A minibinder against a SUKH superfamily protein

The target, a SUKH superfamily protein from Armatimonas rosea, had this sequence: MRYYEFGHDGGGNPICFDANDNCKIVWLDHEESFRSVWVNDHITEFAACLAALQDAFDGFEAAVGDTDALWDEGFEPERYEQLTAAFARIDEKTLTQGFWPYILDDFRPR

The 78-residue minibinder began as: MSEEAKFVLKIGKDMVNEMKETGVDVDDPEVAEKLYKKYVKEYKKENPSADDIEKIVEILFKFALFYFKLGVREIDLD

Predicted complex (target, then binder):
Amino acid sequence: MRYYEFGHDGGGNPICFDANDNCKIVWLDHEESFRSVWVNDHITEFAACLAALQDAFDGFEAAVGDTDALWDEGFEPERYEQLTAAFARIDEKTLTQGFWPYILDDFRPR
Amino acid sequence: MSEEAKFVLKIGKDMVNEMKETGVDVDDPEVAEKLYKKYVKEYKKENPSADDIEKIVEILFKFALFYFKLGVREIDLD
């Protein structure tokens, strides 16, 4: 077995350890025959990225009181900058490669 | 497979199995927190050097359950 799922993105796309590549974290696109997309080099960095995203989400909810605006407007510019800075401190590759740029773009200020 | 991966997968599997057996709502954050704390405690009894891994699991299951849904399975594309 190569891929060991430990989560998914809510859209049927597994998030896995890649046992053939030092248990790097990958996302498998079920609409593209489970094509593997790099997420993080280690579970520690994945957890840190998730925590940073959760902190941004919690801060937005506390400031705005309704998370539905997040899907329409994205984060405030200052909050988005803080989030991307946190990702860069964890691993700067996450801002330009693989899975995370796709996710972060959904929350870009509009 | 790394020890961190084995720990995460075992905890996740135990949580999913209990949720299925008891019929509890997998989206209930109080249930999820109770479950991961239970299984982390049980795993630490068998793996006393797992302190760093415990921190990772706590982040994953406390925070990730609100953004990414818990799942555990093997995927074979060969």
């Amino acid at each position: 077995m190569r891929y060991y799922e430990f989560g998914h993105d809510g859209g049927g796309n597994p998030i896995c350890f890649d046992a053939n590549d030092n248990c790097k974290i990958v996302w498998l696109d079920h609409e593209e025959s489970f094509r593997s997309v790099w997420v993080n080099d280690h579970i520690t960095e994945f957890a840190a990225c998730l925590a940073a995203l959760q902190d941004a989400f919690d801060g937005f909810e506390a400031a705005v009181g309704d998370t539905d605006a997040l899907w329409d407007e994205g984060f405030e510019p200052e909050r988005y900058e803080q989030l991307t800075a946190a990702f860069a401190r964890i691993d700067e590759k996450t801002l330009t490669q693989g899975f995370w740029p796709y996710i972060l773009d959904d929350f870009r200020p509009r | 497979m790394s020890e961190e991966a084995k720990f995460v997968l075992k905890i996740g599997k135990d949580m999913v199995n209990e949720m299925k057996e008891t019929g509890v709502d997998v989206d209930d954050p109080e249930v999820a927190e109770k479950l991961y704390k239970k299984y982390v405690k049980e795993y630490k009894k068998e793996n006393p050097s797992a302190d760093d891994i415990e921190k990772i699991v706590e982040i994953l299951f406390k925070f990730a359950l609100f953004y990414f849904k818990l799942g555990v399975r093997e995927i074979d594309l060969d």

The site combined a strand near the target's N terminus, neighbouring hydrophobic residues such as F17 and F34, and a helical face running from I43 to F57. The starting binder laid its C-terminal strand along target Y3 to H8, its first helix against target Y4, F6 and F17, and its third helix and the following loop across the helical face. All structures and effects on binding were computed, not measured. Each round applied one or more swaps to the parent sequence, meaning the best design up to that point.

Round 1 tested K69F in the binder's strand, where the lysine lay against target H8 and shared a backbone hydrogen bond with it. The swap was predicted to be strongly deleterious, and the variant could not be placed reliably on the target. A flexible, charged side chain may suit this polar end of the target strand better than a rigid ring.

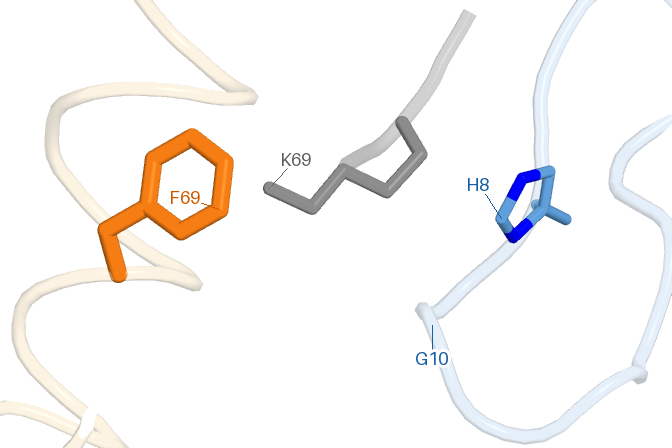
K69F overlaid on the parent's pose, with the old side chain gray, the new one orange and target H8 and G10 blue. Here and below, any dashes link polar atoms that lie close in one sampled model; a bond that most other predictions lack is treated as absent in the text.

In round 2, G71L added a side chain to a glycine whose backbone was hydrogen-bonded to that of target G7. This was predicted to be deleterious. No dependable pose emerged, but leucine may have been too bulky for the place where the two strands met.

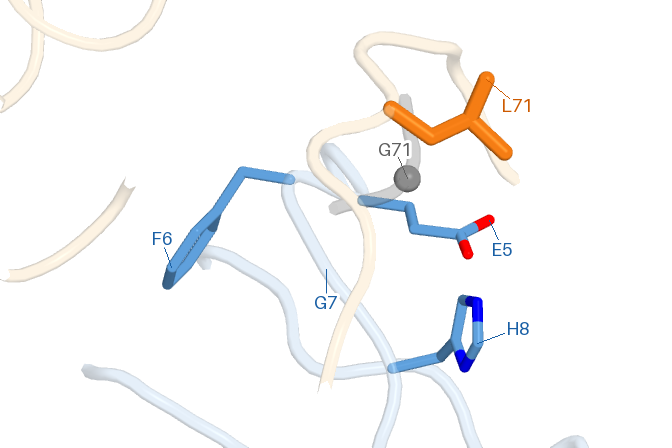
G71L beside target E5, F6, G7 and H8.

Round 3 combined V72G/D76H. The valine had only grazed target E5, while the aspartate rested on target M1. The pair was predicted to be deleterious and left the binding geometry uncertain. Glycine may have loosened the strand, though its effect could not be separated from that of the histidine.

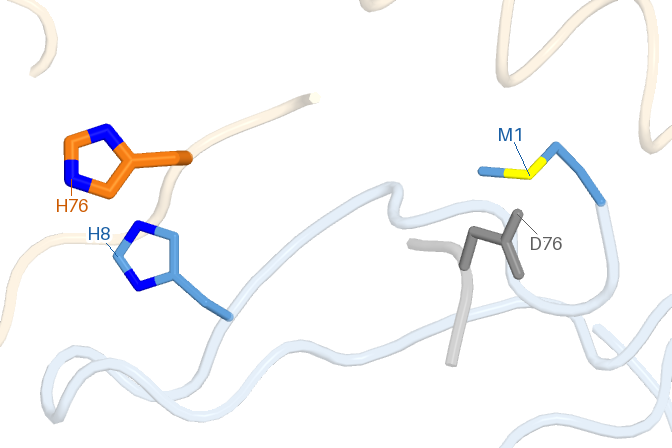
D76H overlaid on the parent's pose, with target M1 and H8.

Round 4 changed the same aspartate, next to target M1, with the single swap D76V. It was predicted to be beneficial, and the variant became the parent sequence. The valine settled against target R2, as did binder E74. Binder G71 gained a backbone hydrogen bond to target F6, and binder L65 reached target Q54. Valine's β-branched side chain favors an extended backbone, which may have improved pairing along the strand.

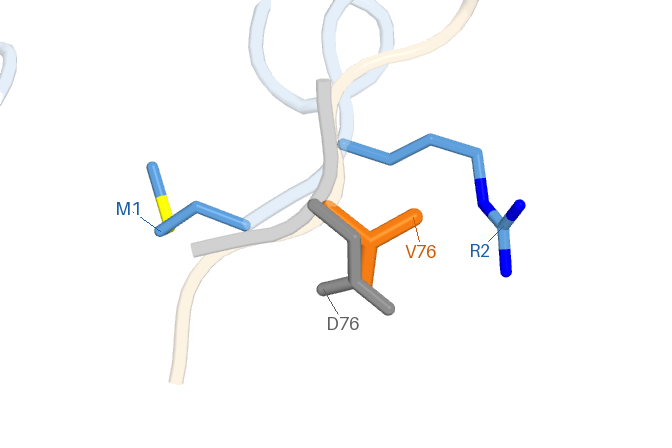
D76V with target M1 and R2.

E4G/K69Y, in round 5, replaced a first-helix glutamate touching target H42 and I43 and the lysine touching target H8 and G10. The combination was predicted to be highly deleterious, and no trustworthy complex resulted. This echoed the earlier aromatic swap at position 69, although glycine could also have weakened the helix.

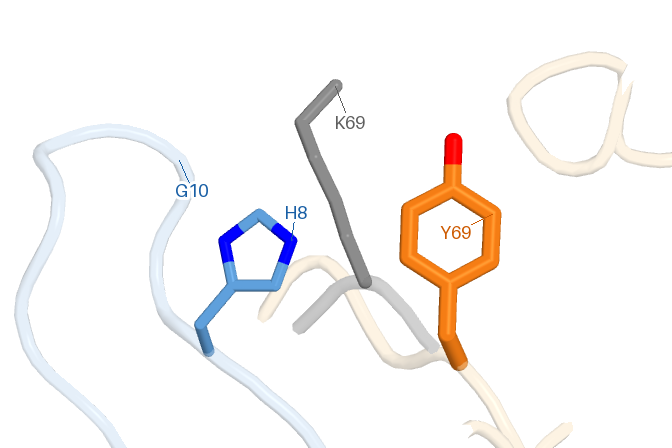
K69Y overlaid on the parent's pose, near target H8 and G10.

Round 6 introduced V72I, enlarging a valine that just brushed target E5 and F6. Predicted to be beneficial, it joined D76V in the parent sequence. The isoleucine made firmer contact with target F6, and binder Y67 came against target F57. The extra carbon probably bridged a small gap while preserving the branching that suits a strand.

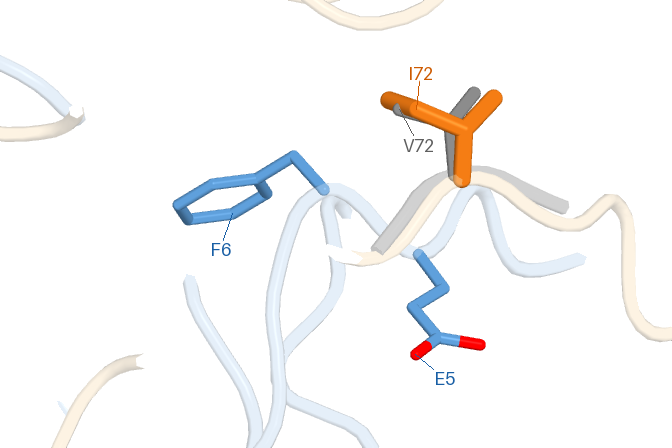
V72I beside target E5 and F6.

In round 7, V8A trimmed a first-helix valine seated against target F6 and F17. The change was predicted to be strongly deleterious, and the binder had no well-defined placement. Alanine was presumably too small to cover the two aromatic rings.

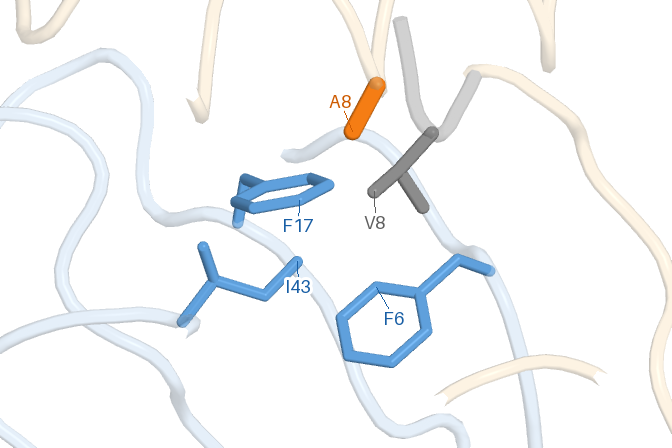
V8A with target F6, F17 and I43.

Round 8 tested L9Q at the adjacent position, where leucine contacted target Y4 and F17. The swap was predicted to be severely deleterious. Glutamine still touched target Y4 and formed a hydrogen bond to the backbone of target E5, but it lost target F17. The new polar bond apparently did not make up for the lost hydrophobic packing.

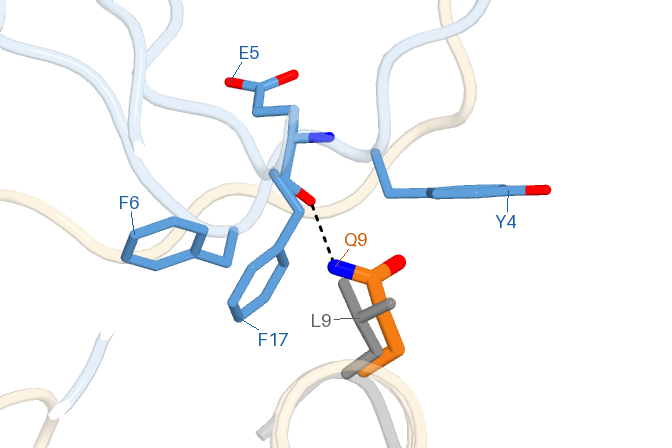
L9Q among target Y4, E5, F6 and F17.

Round 9 brought R73F. The arginine had engaged target E5 through a backbone hydrogen bond, packing and a salt bridge. Its replacement was predicted to be highly deleterious. The binder shifted, putting the phenylalanine against target F6, G7, F46 and L50. Binder F63 and L70 found new contacts on the helical face, but binder L60, F66 and Y67 left target F6, W71 and I103, respectively. The ring may have favored a hydrophobic patch at the expense of the original strand pairing.

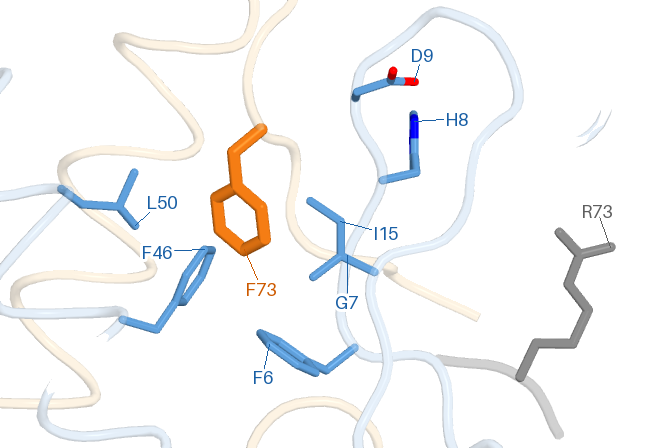
R73F with the parent overlaid on the variant's pose, near target F6, G7, F46 and L50.

Round 10 paired I72V/I75Y. Binder I72 had touched target F6, while binder I75 bonded to the backbone of target Y3 and nestled against target P14, L28 and F34. Together the swaps were predicted to be strongly deleterious. Neither new residue held a consistent contact, and binder L77 lost target F34. Since valine had served at position 72 in earlier parents, a poorly fitting tyrosine seemed a likely contributor, though it was not tested alone.

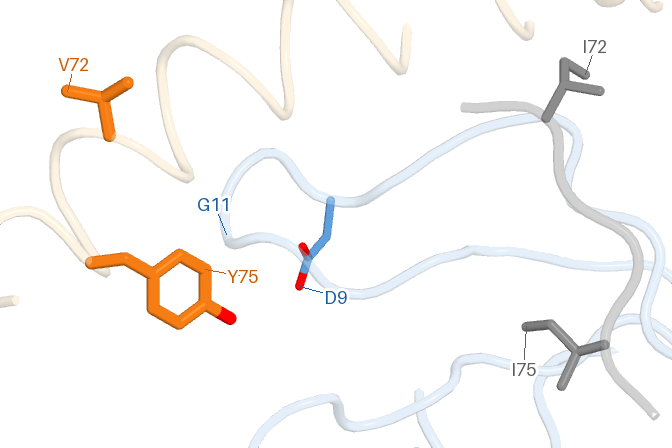
I72V/I75Y with the parent overlaid on the variant's pose, alongside target D9 and G11.

In round 11, I56L/A64E altered a third-helix isoleucine resting on target I43 and T44 and a loop alanine at the fringe of target Q54. The pair was predicted to be severely deleterious. Leucine retained only target I43, and glutamate found no lasting partner. Binder L65 gained target F57, but binder Y67 lost target L53 and F57, and binder L60 lost target F6. Either the altered branching or the added charge could have disturbed this region.

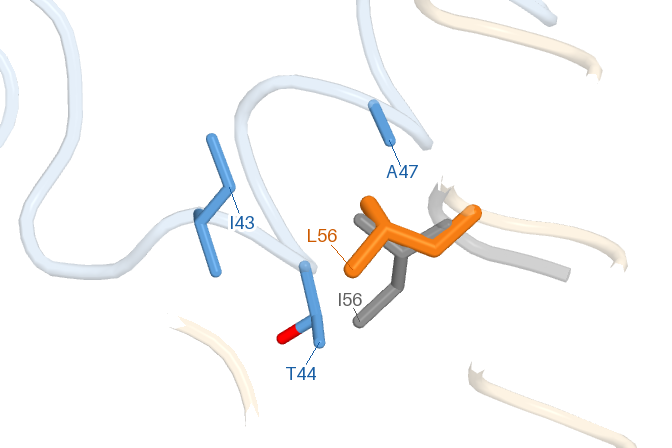
I56L with target I43, T44 and A47.

Round 12 tried R73N on the arginine that formed a salt bridge with target E5. The swap was predicted to be neutral, and the parent sequence kept its arginine. Asparagine preserved the backbone bond and packing with target E5 without the salt bridge, while binder I75 lost target F34. Read alongside R73F, this suggested that staying paired with the target strand mattered more here than charge.

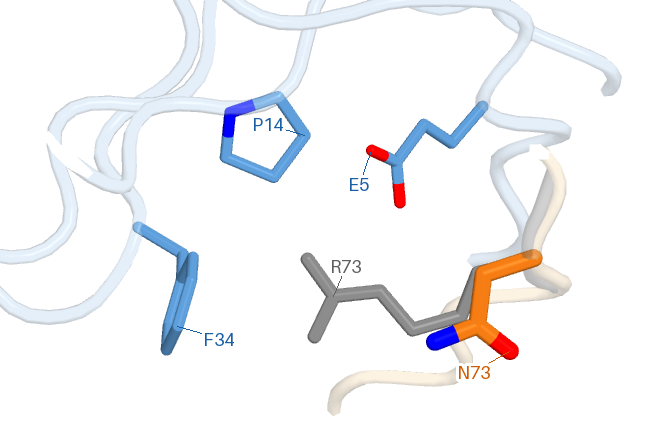
R73N with target E5, P14 and F34.

Round 13 made K69H/L77D at opposite ends of the binder's strand. The lysine had paired with target H8, and the leucine had bonded to the backbone of target M1 while covering target Y3 and F34. The combination was predicted to be highly deleterious. Histidine touched target H8 without the backbone bond, aspartate made no stable contact, and binder F66 and Y67 lost contacts as binder F63 gained others. Both ends may have frayed, and a short acidic side chain would be a poor match for two aromatic rings.

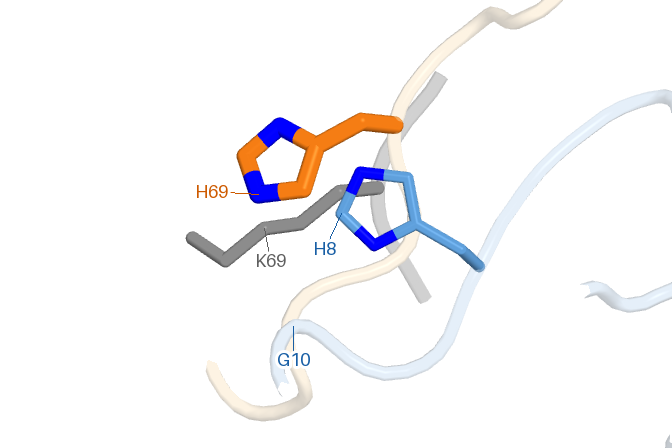
K69H beside target H8 and G10.

S2N/K69G followed in round 14, changing a serine that skimmed target C23 and the lysine on target H8. It was predicted to be strongly deleterious. Asparagine remained peripheral, and glycine kept the backbone bond to target H8 but not the packing. Binder F63 and F68 gained contacts while binder I56, L60 and F66 lost some. The backbone bond alone may have been insufficient at position 69, although S2N could have contributed.

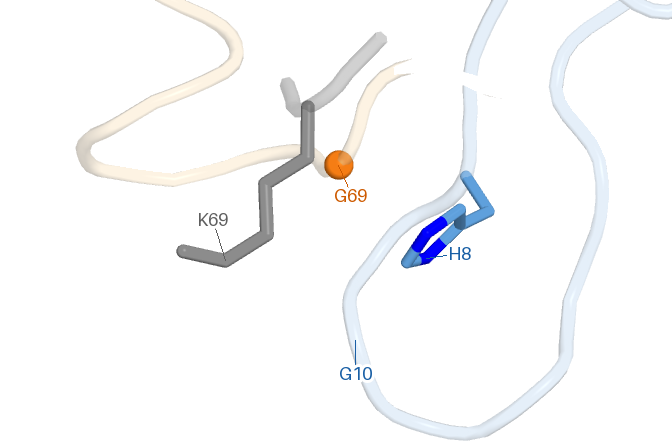
K69G near target H8 and G10.

Round 15 tested L70Y, at a leucine in only marginal contact with target F6, G7 and H8. The swap was predicted to be severely deleterious and yielded no reliable pose. The leucine's sparse contacts with the target did not explain so large an effect.

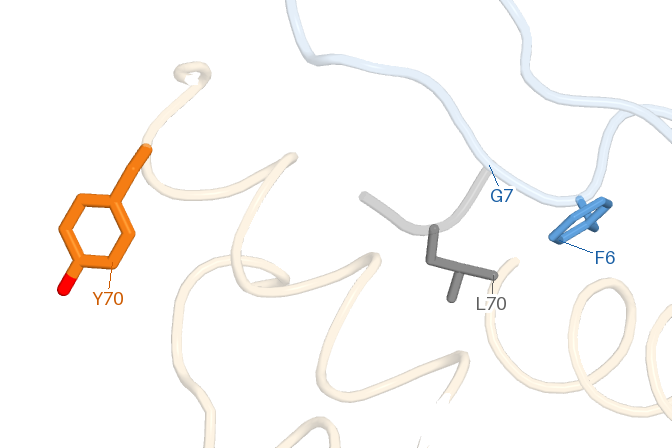
L70Y overlaid on the parent's pose, with target F6 and G7.

Round 16 combined A64Q/G71S. The alanine had lightly touched target Q54, and the glycine's backbone had paired with target F6 and G7. The pair was predicted to be beneficial, and both swaps entered the parent sequence. Glutamine made no persistent contact, whereas serine kept the backbone bonds, fitted against target E5 and G7, and added a hydrogen bond to that glutamate. A small polar group may have fitted where leucine could not, but neither swap was isolated, so the gain belonged to the pair.

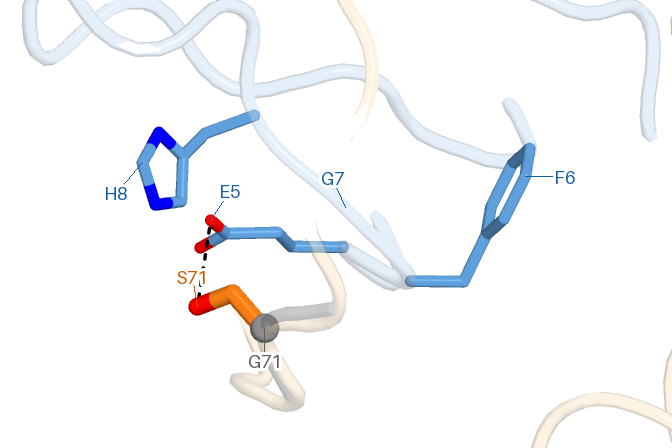
G71S alongside target E5, F6, G7 and H8.

In round 17, L77K replaced the leucine that lay on target Y3 and F34 and bonded to the backbone of target M1. This was predicted to be deleterious. Lysine kept all those contacts and added a hydrogen bond to the backbone of target F34, so the contacts alone did not account for the result. Placing a charge beside aromatic surface may have carried a desolvation cost.

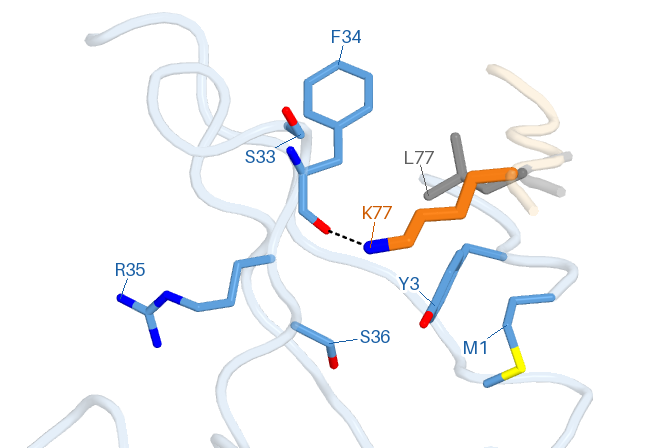
L77K with target M1, Y3 and S33 to S36.

Round 18 tested V57L/K69G, at a third-helix valine with no regular target contact and the lysine paired with target H8. The swaps were predicted to be strongly deleterious. Leucine stayed off the interface, and glycine again kept only the backbone bond. Binder F63 and F68 gained contacts, while binder L60, L65 and F66 lost some. Similar results with two different partner swaps pointed toward K69G as the likely cause.

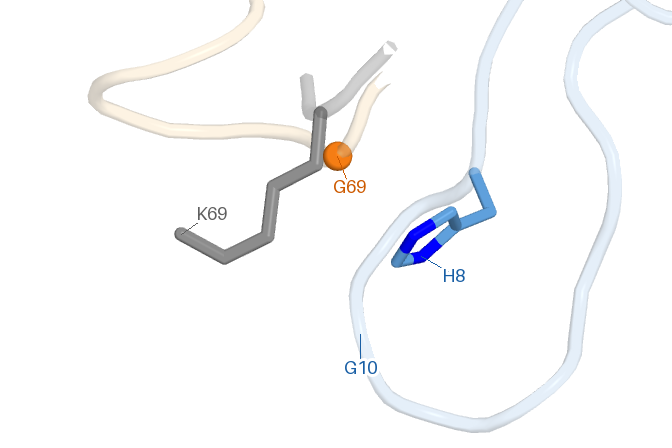
K69G with target H8 and G10.

The best design was the parent sequence established in round 16. It carried A64Q/G71S/V72I/D76V, had a confidently modelled interface, and was predicted to bind far better than the starting design. Its sequence was: MSEEAKFVLKIGKDMVNEMKETGVDVDDPEVAEKLYKKYVKEYKKENPSADDIEKIVEILFKFQLFYFKLSIREIVLD

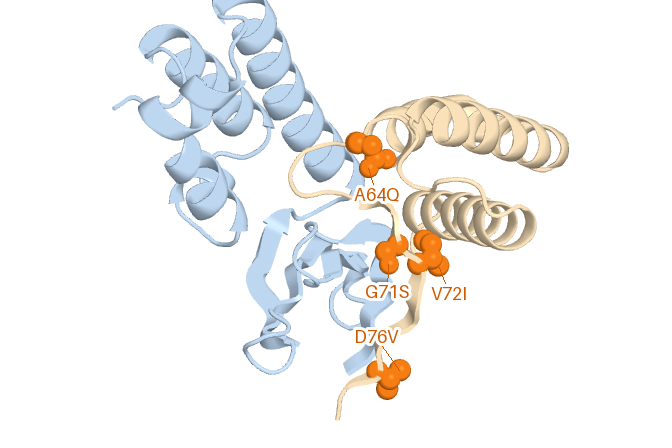
The whole final complex, with the target pale blue, the binder pale orange and the side chains of A64Q/G71S/V72I/D76V as orange spheres.

The predictions favored a binder strand paired along target M1 to H8. On that strand they preferred lysine at position 69, a small residue at 71 (serine, introduced with Q64), isoleucine at 72 against target F6, and valine at 76. Position 73 accepted either arginine or asparagine, both of which kept the backbone bond to target E5. Aliphatic side chains were favored at binder I75 and L77, over target Y3 and F34, and at binder V8 and L9, over target Y4, F6 and F17. Binder I56, I59, L60 and L65 to F68 covered the helical face with largely hydrophobic side chains, though most of these were never varied.

The predictions disfavored shrinking binder V8, making L9 polar, placing leucine at 71 or a charge at 77, and introducing aromatic rings at 69, 70 or 73. On the weaker evidence of paired swaps, they also argued against glycine at 69 or 72, tyrosine at 75, and I56L/A64E. Overall, they favored modest side-chain changes that supported the strand pairing and left the hydrophobic contacts around it intact.